# Antibody variants against a GAF domain-containing protein

The target is a GAF domain-containing protein from Actinomycetota: MDERQQLAVEALRNETTLPGLLHAATRELVEVVDGLACTISRVVGDVLIQVAEHARDGRTLVLGHGYLISDFPLTGTALQQAQPKLVSLLDPNPDPREAVLLAELKLDSLLMLPLLGPAGPWGLAEIYVNGRRFDEKDLARAGVVAAAFGERLANLPAPASAR

The starting antibody Fv, with each chain numbered sequentially, is: VH: QVQLVQSGAEVKKPGASVKVSCKASGYTSDEILVNWMRQAPGQGLEWMGWILVIDGITKYADKFQGRVTFTLDTSISTAYMELSRLRSDDTAVYYCARTHVRRPGEEYWGQGTLVTVSS VL: DVVMTQSPLSLPVTLGQPASISCRSSQSLVDVIGYTYLHWYLQKPGQSPQLLIYKVSNRVSGVPDRFSGSGSGTDFTLKISRVEAEDVGVYYCMQSYTLRYTFGQGTKLEIK

Predicted starting complex, target first:
Amino acid sequence: MDERQQLAVEALRNETTLPGLLHAATRELVEVVDGLACTISRVVGDVLIQVAEHARDGRTLVLGHGYLISDFPLTGTALQQAQPKLVSLLDPNPDPREAVLLAELKLDSLLMLPLLGPAGPWGLAEIYVNGRRFDEKDLARAGVVAAAFGERLANLPAPASAR
Amino acid sequence: QVQLVQSGAEVKKPGASVKVSCKASGYTSDEILVNWMRQAPGQGLEWMGWILVIDGITKYADKFQGRVTFTLDTSISTAYMELSRLRSDDTAVYYCARTHVRRPGEEYWGQGTLVTVSS
Amino acid sequence: DVVMTQSPLSLPVTLGQPASISCRSSQSLVDVIGYTYLHWYLQKPGQSPQLLIYKVSNRVSGVPDRFSGSGSGTDFTLKISRVEAEDVGVYYCMQSYTLRYTFGQGTKLEIK
């Protein structure tokens, strides 16, 4: 791991609450790939609900309400396979649904990164960049952060209760 | 038929905390957002935040960040809202609402809980 | 936060006449698939609010067909074709497009 990845992993390990962990994860994912923005969405049944976001330029990167996974076949594949997927408007024939999303957001490239919990896919990080594609170095760096997120998620206290 | 029953009215002094309960009965699902709102006397609705039932992920309105905590007791299908460091302008009726994540027309409201903050 | 602005804030109406309530958002509420996250609520006197219409134009089961919603982007309208006495109350628009939901100020509908 290089110094930037080590800083990202340590930042996640220092979080003691789920909201803090989500905020740190979106920030550190943007940093390790020198990206523009990141969202994290929670899998609830067949719906993704956005629960965190970060953008380097301060833009609001909000899809608002959650969306049905089946409306985005490549997203569904990423979650089912637990494998990252790449989409870029700089490529010929990008996935049509993700291409519409990128065009609406005025962003060029997307890295979809499954976030795994103890029982399989917990959520999805979506990392964005302009002016370039994501490469193998970006995948490796984001993967290290995603693994640290999953490890820390498994070690956090259970959701809050009245007791 | 889904019903939401909230805890009874409360009178509090400034600086105290209040915890309002919201119990669901009837057929329910864990694909639920529980929203909390309040309505000061003669005023409009104010959103306080939501909690996602499946694992307790919360979002709080900026105004309440640091003073409000949402919790769940899934064994009794009950959500809680706790507001600390109360002041007189926290006097309001507090509502919970249960919305299905995938079926937004399935939304149920509690009857409201009056919290009065006075010396 | 998204600002939701209703007009008018007070709406006296004669029984049996139409009513129209406007709601404007400070940003688009349309997602990339084309769904619009604008909802209408009614709070009758002495009652909890109730969802009336979701996603612009979808009536909740049991809501009379004299209620209709329309609009796009940032401009939305709730219409009541013939106002009845039971329609009295405060109407709110609400957006759930962002993670931080916001309500309009409310429109009080009264029978003159």

Every structure and binding outcome here is computed, and none comes from a measurement.

## VH D55T and VL V32L

VH D55 forms a salt bridge with target R42 and a hydrogen bond to target W122, while VL V32 rests against target F72, L101 and E104. Where does a variant with both swaps land relative to the starting design?

Far below it in predicted binding, with no reliable bound arrangement. Threonine cannot supply aspartate's negative charge, and leucine may crowd valine's site, but their effects cannot be separated here.

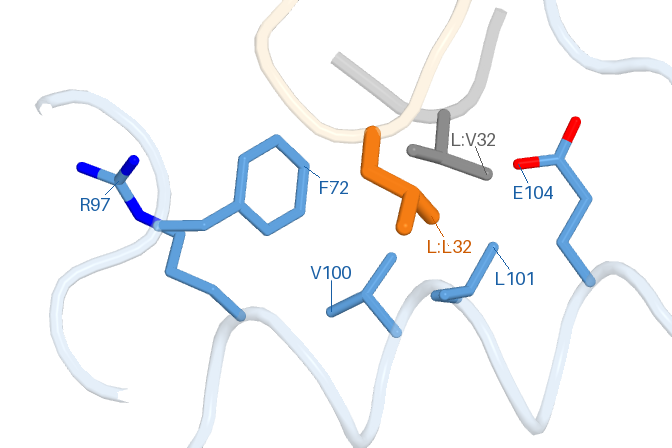
VL V32L is shown near target F72, L101 and E104, with the old side chain gray, the new one orange and target residues blue. Dashes in these pictures mark polar contacts in a single prediction; the description keeps to bonds found in a majority of the models.

## VH E31L and VH D55Q

VH E31 lies against target V44, and VH D55 pairs with target R42. Is the antibody a worse binder than the start with leucine and glutamine in their places?

Yes, it is predicted to bind far worse, and its placement on the target is uncertain. Glutamine can form hydrogen bonds but is longer than aspartate and uncharged. Losing the salt bridge is a plausible cause, though VH E31L may contribute.

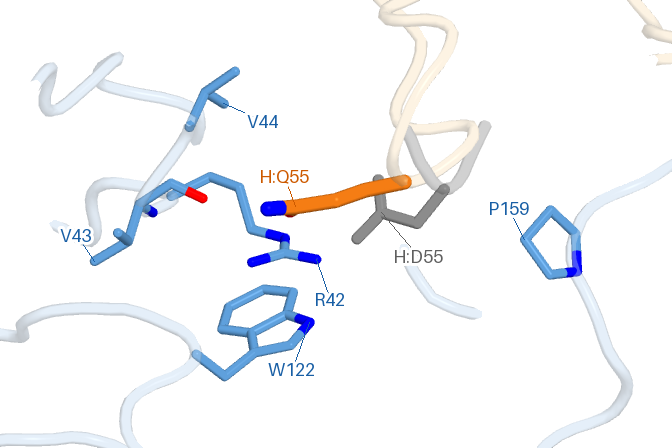
VH D55Q is overlaid on the starting pose beside target R42, V44 and W122.

## VH I57Y

VH I57 sits in CDR-H2, among target L18, L22, R42, V51 and W122. Relative to the start, is the tyrosine variant a tighter or a looser binder?

Much looser, by prediction, with no dependable contacts to inspect. Isoleucine suits this largely hydrophobic patch, and tyrosine's ring and hydroxyl are probably too bulky or too polar for it.

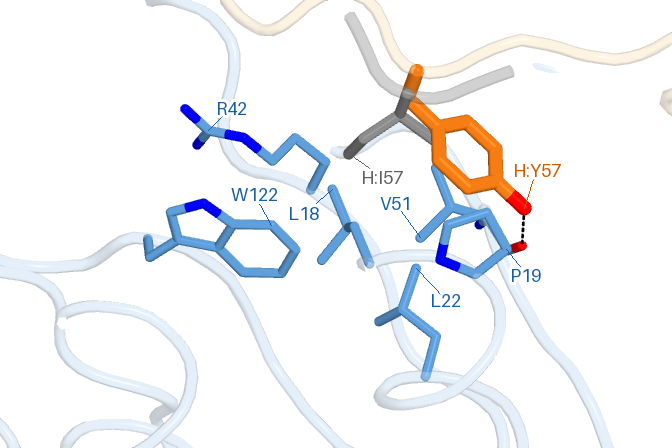
VH I57Y is shown among target L18, L22, R42, V51 and W122.

## VH D55Y

This swap changes only the CDR-H2 aspartate that bonds to target R42 and W122. Where does the variant land relative to the start?

Far below it in computed binding, and no convincing complex emerges. A change at VH 55 alone is therefore enough for a large setback, perhaps through lost charge, added bulk or both.

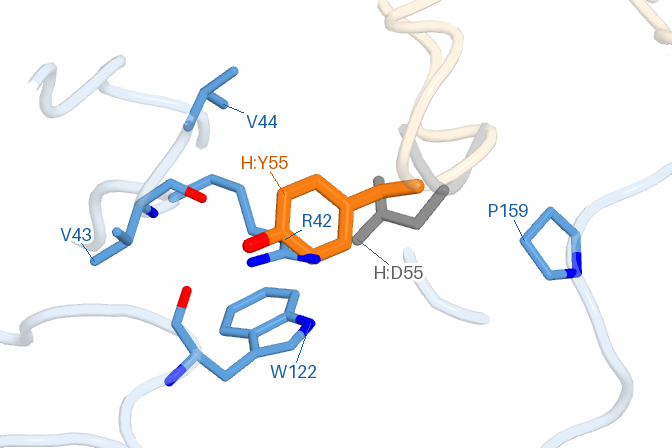
VH D55Y is overlaid on the starting pose near target R42, V44 and W122.

## VH D55P and VL S96A

Proline replaces the VH partner of target R42, and alanine replaces a CDR-L3 serine that only grazes target H65. Is this a worse binder than the start?

Yes, it is expected to bind far worse, and its bound position is unresolved. Proline removes the charge and constrains the backbone, making it the likelier cause, although VL S96A is not tested alone.

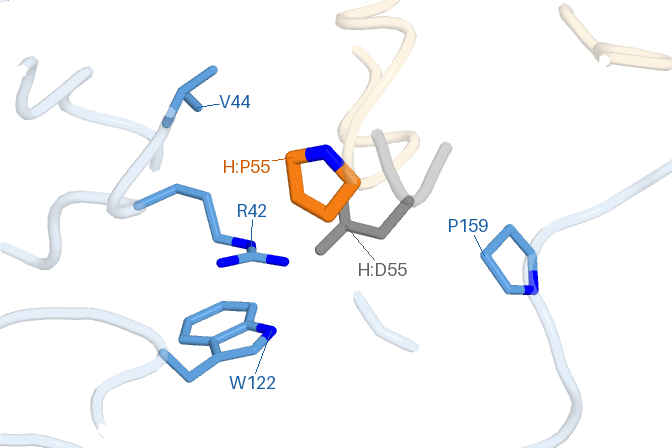
VH D55P is superimposed on the starting pose beside target R42, V44 and W122.

## VH V101I and VL V32I

VH V101 in CDR-H3 touches target V47 and I49, while VL V32 in CDR-L1 meets target F72, L101 and E104. With isoleucine at both positions, is the variant tighter or looser than the start?

Tighter, the prediction says, and both swaps carry forward into the best design so far. VH I101 additionally reaches target V44, and VL I32 adds target V100. VL Y37 gains contact with target G64 and a hydrogen bond to the target G66 backbone, while VL T98 stops touching target V62. Slightly larger hydrophobic side chains may fill spare room, but neither swap can take the credit alone.

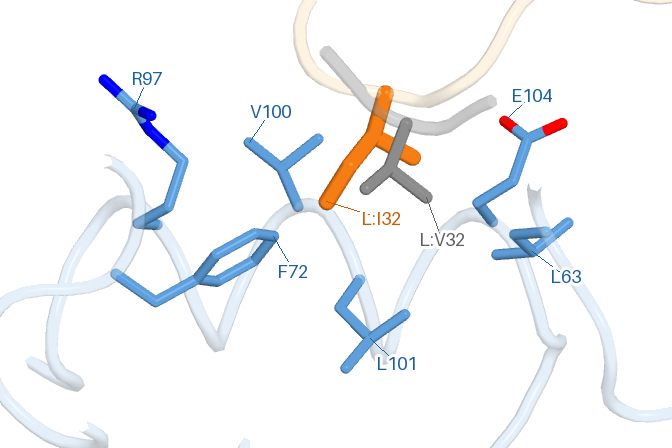
VL V32I is shown beside target F72, V100, L101 and E104.

## VH I32A and VH V34I

Neither of these CDR-H1 residues makes lasting contact with the target. Where does the variant land relative to the best design so far?

On par in predicted binding, so the swaps are not kept. The new side chains also lack steady target contacts, which probably explains the tolerance.

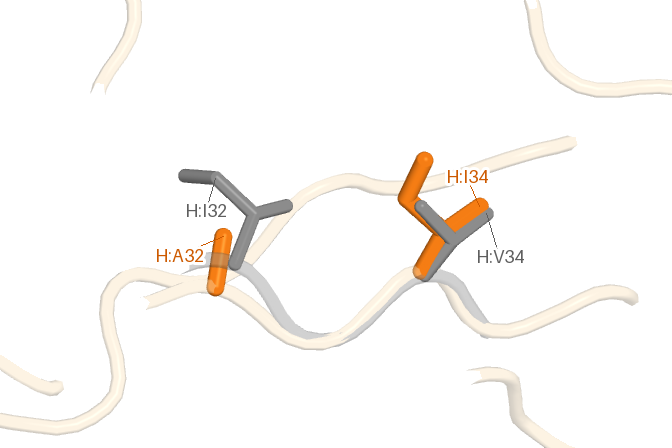
VH I32A and VH V34I are shown with no target residue close enough to draw.

## VL I33V

VL I33 in CDR-L1 lies against target D71, F72 and R97. Does shortening it to valine give a worse binder than the best design so far?

No, it is predicted to bind better, and the swap carries forward. Valine keeps the same partners, and VH W50 now touches target V51. The smaller side chain may let the antibody settle more comfortably, though the local contacts do not explain the gain.

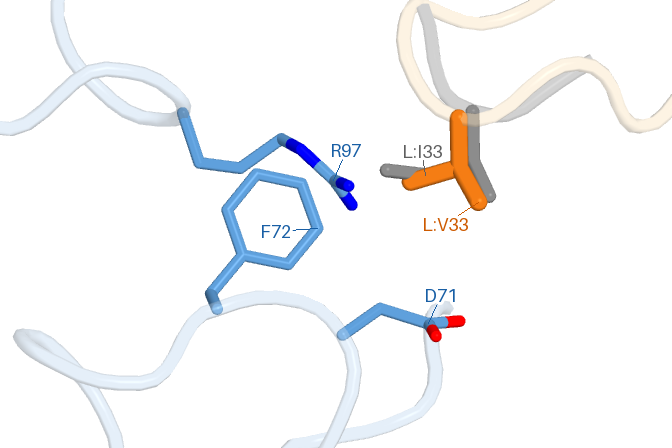
VL I33V is shown against target D71, F72 and R97.

## VH V34I and VL V33I

VH V34 has no steady target partner, while VL V33 touches target D71, F72 and R97. Relative to the best design so far, is a variant with isoleucine at both positions tighter or looser?

Looser in the prediction, so both valines stay. VH I34 still lacks a steady partner and VL I33 meets the same residues, but VH W50 loses target V51 and VL L99 loses target E53. Undoing the favorable VL I33V swap is the likely cause.

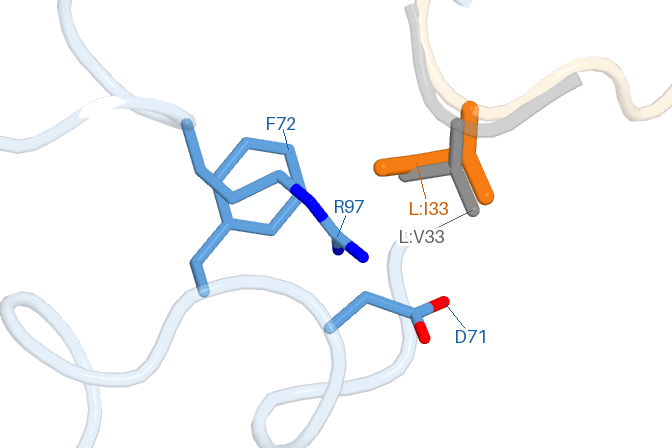
VL V33I is shown beside target D71, F72 and R97.

## VH D55V and VL D31F

VH D55 now touches target L18 as well as pairing with target R42, and VL D31 just brushes target L63 and G64. Where does this variant land relative to the best design so far?

Far below it in modelled binding. VH V55 contacts target L18, R42, V51 and W122, and VL F31 meets target L63 and Y67. VH I57 trades target L18 for P19, VH W50 loses target V51, and VH L52 loses target R42. Hydrophobic contact seems a poor substitute for the salt bridge, though VL D31F may share the blame.

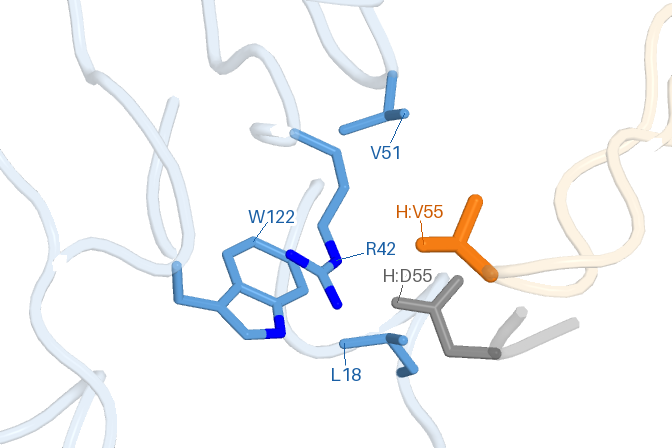
VH D55V is shown among target L18, R42, V51 and W122.

## VH L52D and VH D55P

VH L52 leans on target R42, the arginine that VH D55 holds through a salt bridge. Do these swaps make a worse binder than the best design so far?

Yes, predicted binding is far worse, with no trustworthy arrangement on the target. An aspartate at VH 52 apparently cannot stand in for the one at VH 55, at least alongside proline and without the leucine's packing.

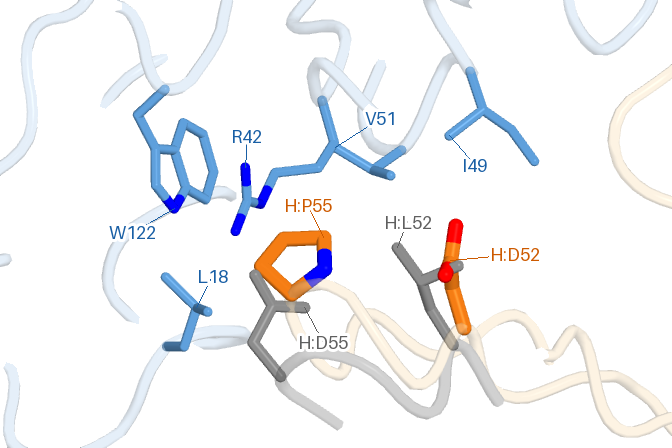
VH L52D and VH D55P are overlaid on the earlier design's pose near target L18, R42, V51 and W122.

## VL I32V and VL R100P

VL I32 touches target F72, V100, L101 and E104, while VL R100 in CDR-L3 has no lasting target contact. Is the variant tighter or looser than the best design so far?

Tighter, as computed, and both swaps carry forward. VL V32, the starting residue again, gives up target V100, and VL P100 has no steady partner. VH K59 gains packing and a backbone hydrogen bond with target V51. VH W50 moves from target V51 and H65 to I49, and VL Y37 loses target G64. Proline may steady CDR-L3 in a useful shape, but neither swap is tested alone.

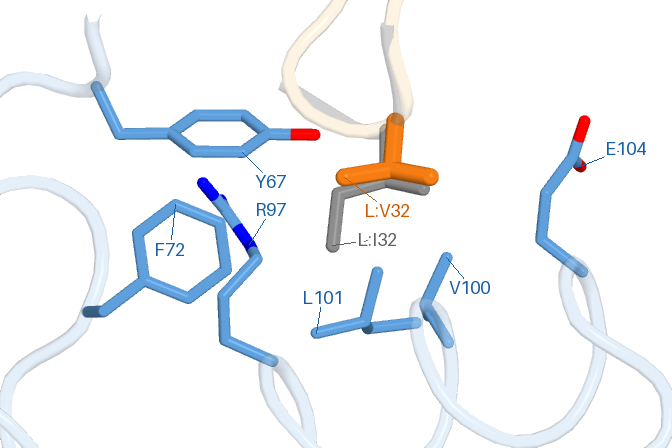
VL I32V is shown near target F72, V100, L101 and E104.

## VL Y37H and VL T98W

VL Y37 rests against target H65 and hydrogen-bonds to it, while VL T98 hydrogen-bonds to the backbone of target V62. Where does the variant land relative to the best design so far?

About level in predicted binding, and neither swap is kept. Both hydrogen bonds disappear, as does the one from VH K59 to target V51. VL H37 still touches target H65, joined by VL Y97, while VL W98 and L99 meet target L63. The added packing may offset the lost bonds.

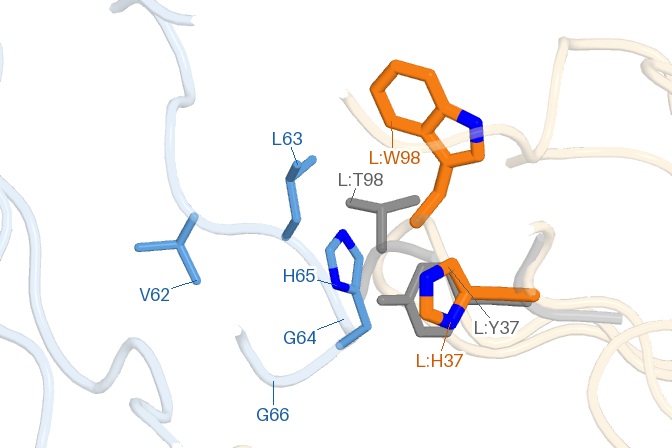
VL Y37H and VL T98W are shown along the target loop from V62 to G66.

## VL Y37H

Here histidine replaces the VL tyrosine bonded to target H65, with VL T98 left in place. Is this a worse binder than the best design so far?

No, it is predicted to bind about the same, and the tyrosine stays. VL H37 keeps both the packing and the hydrogen bond with target H65, although VL Y35 loses its hydrogen bond to target D71. Either polar aromatic ring seems to serve.

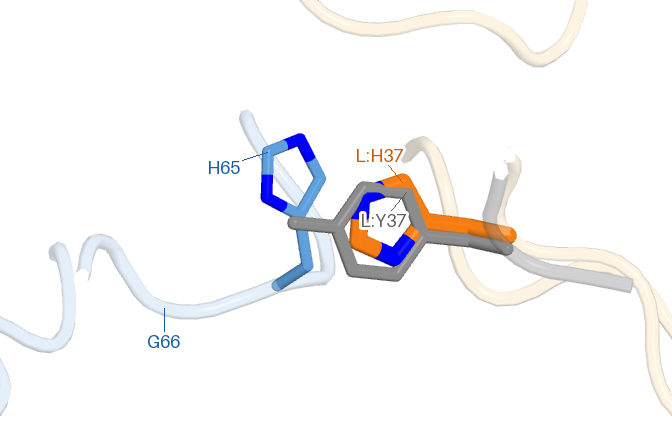
VL Y37H is shown beside target H65 and G66.

## What does this target want from a binder?

The best design overall differs from the start by VH V101I, VL I33V and VL R100P. It is predicted to bind far better, through a confidently modelled interface.

Its sequence is: VH: QVQLVQSGAEVKKPGASVKVSCKASGYTSDEILVNWMRQAPGQGLEWMGWILVIDGITKYADKFQGRVTFTLDTSISTAYMELSRLRSDDTAVYYCARTHIRRPGEEYWGQGTLVTVSS VL: DVVMTQSPLSLPVTLGQPASISCRSSQSLVDVVGYTYLHWYLQKPGQSPQLLIYKVSNRVSGVPDRFSGSGSGTDFTLKISRVEAEDVGVYYCMQSYTLPYTFGQGTKLEIK

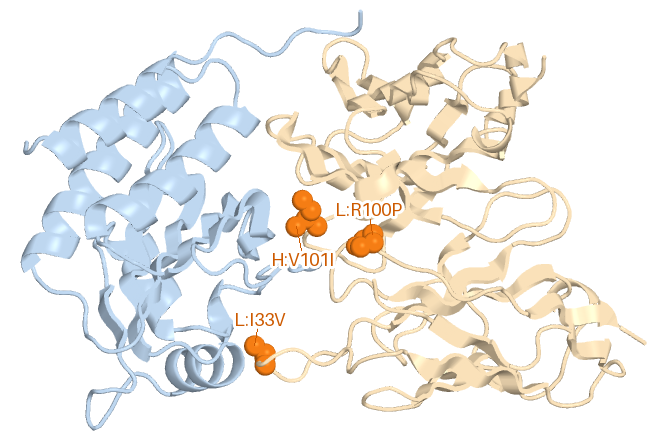
The whole complex shows the target in pale blue and the antibody in pale orange, with side chains that differ from the start as orange spheres.

In CDR-H2, the predictions favor aspartate at VH 55 for the salt bridge with target R42, and isoleucine at VH 57 against target L18, L22, V51 and W122. They disfavor tyrosine at VH 57, and every variant that replaces VH D55 fares far worse. The positive side chains of VH K59 and R102 pair with target E53 and D46, respectively, though no swap tests them.

Elsewhere, the favored design uses branched hydrophobic side chains: VH I101 against target V44, V47 and I49, and VL V32 and V33 around target F72. Among these, only the preference for valine over isoleucine at VL 33 rests on a single swap.

Along the target loop from V62 to H65, VL Y97, T98 and Y101 hydrogen-bond to the backbone, with VL P100 possibly supporting their shape, and VL 37 accepts tyrosine or histidine. Overall, the predictions favor keeping the charge pair with target R42, avoiding bulky rings at VH 55 and 57, and adjusting hydrophobic fit in small steps.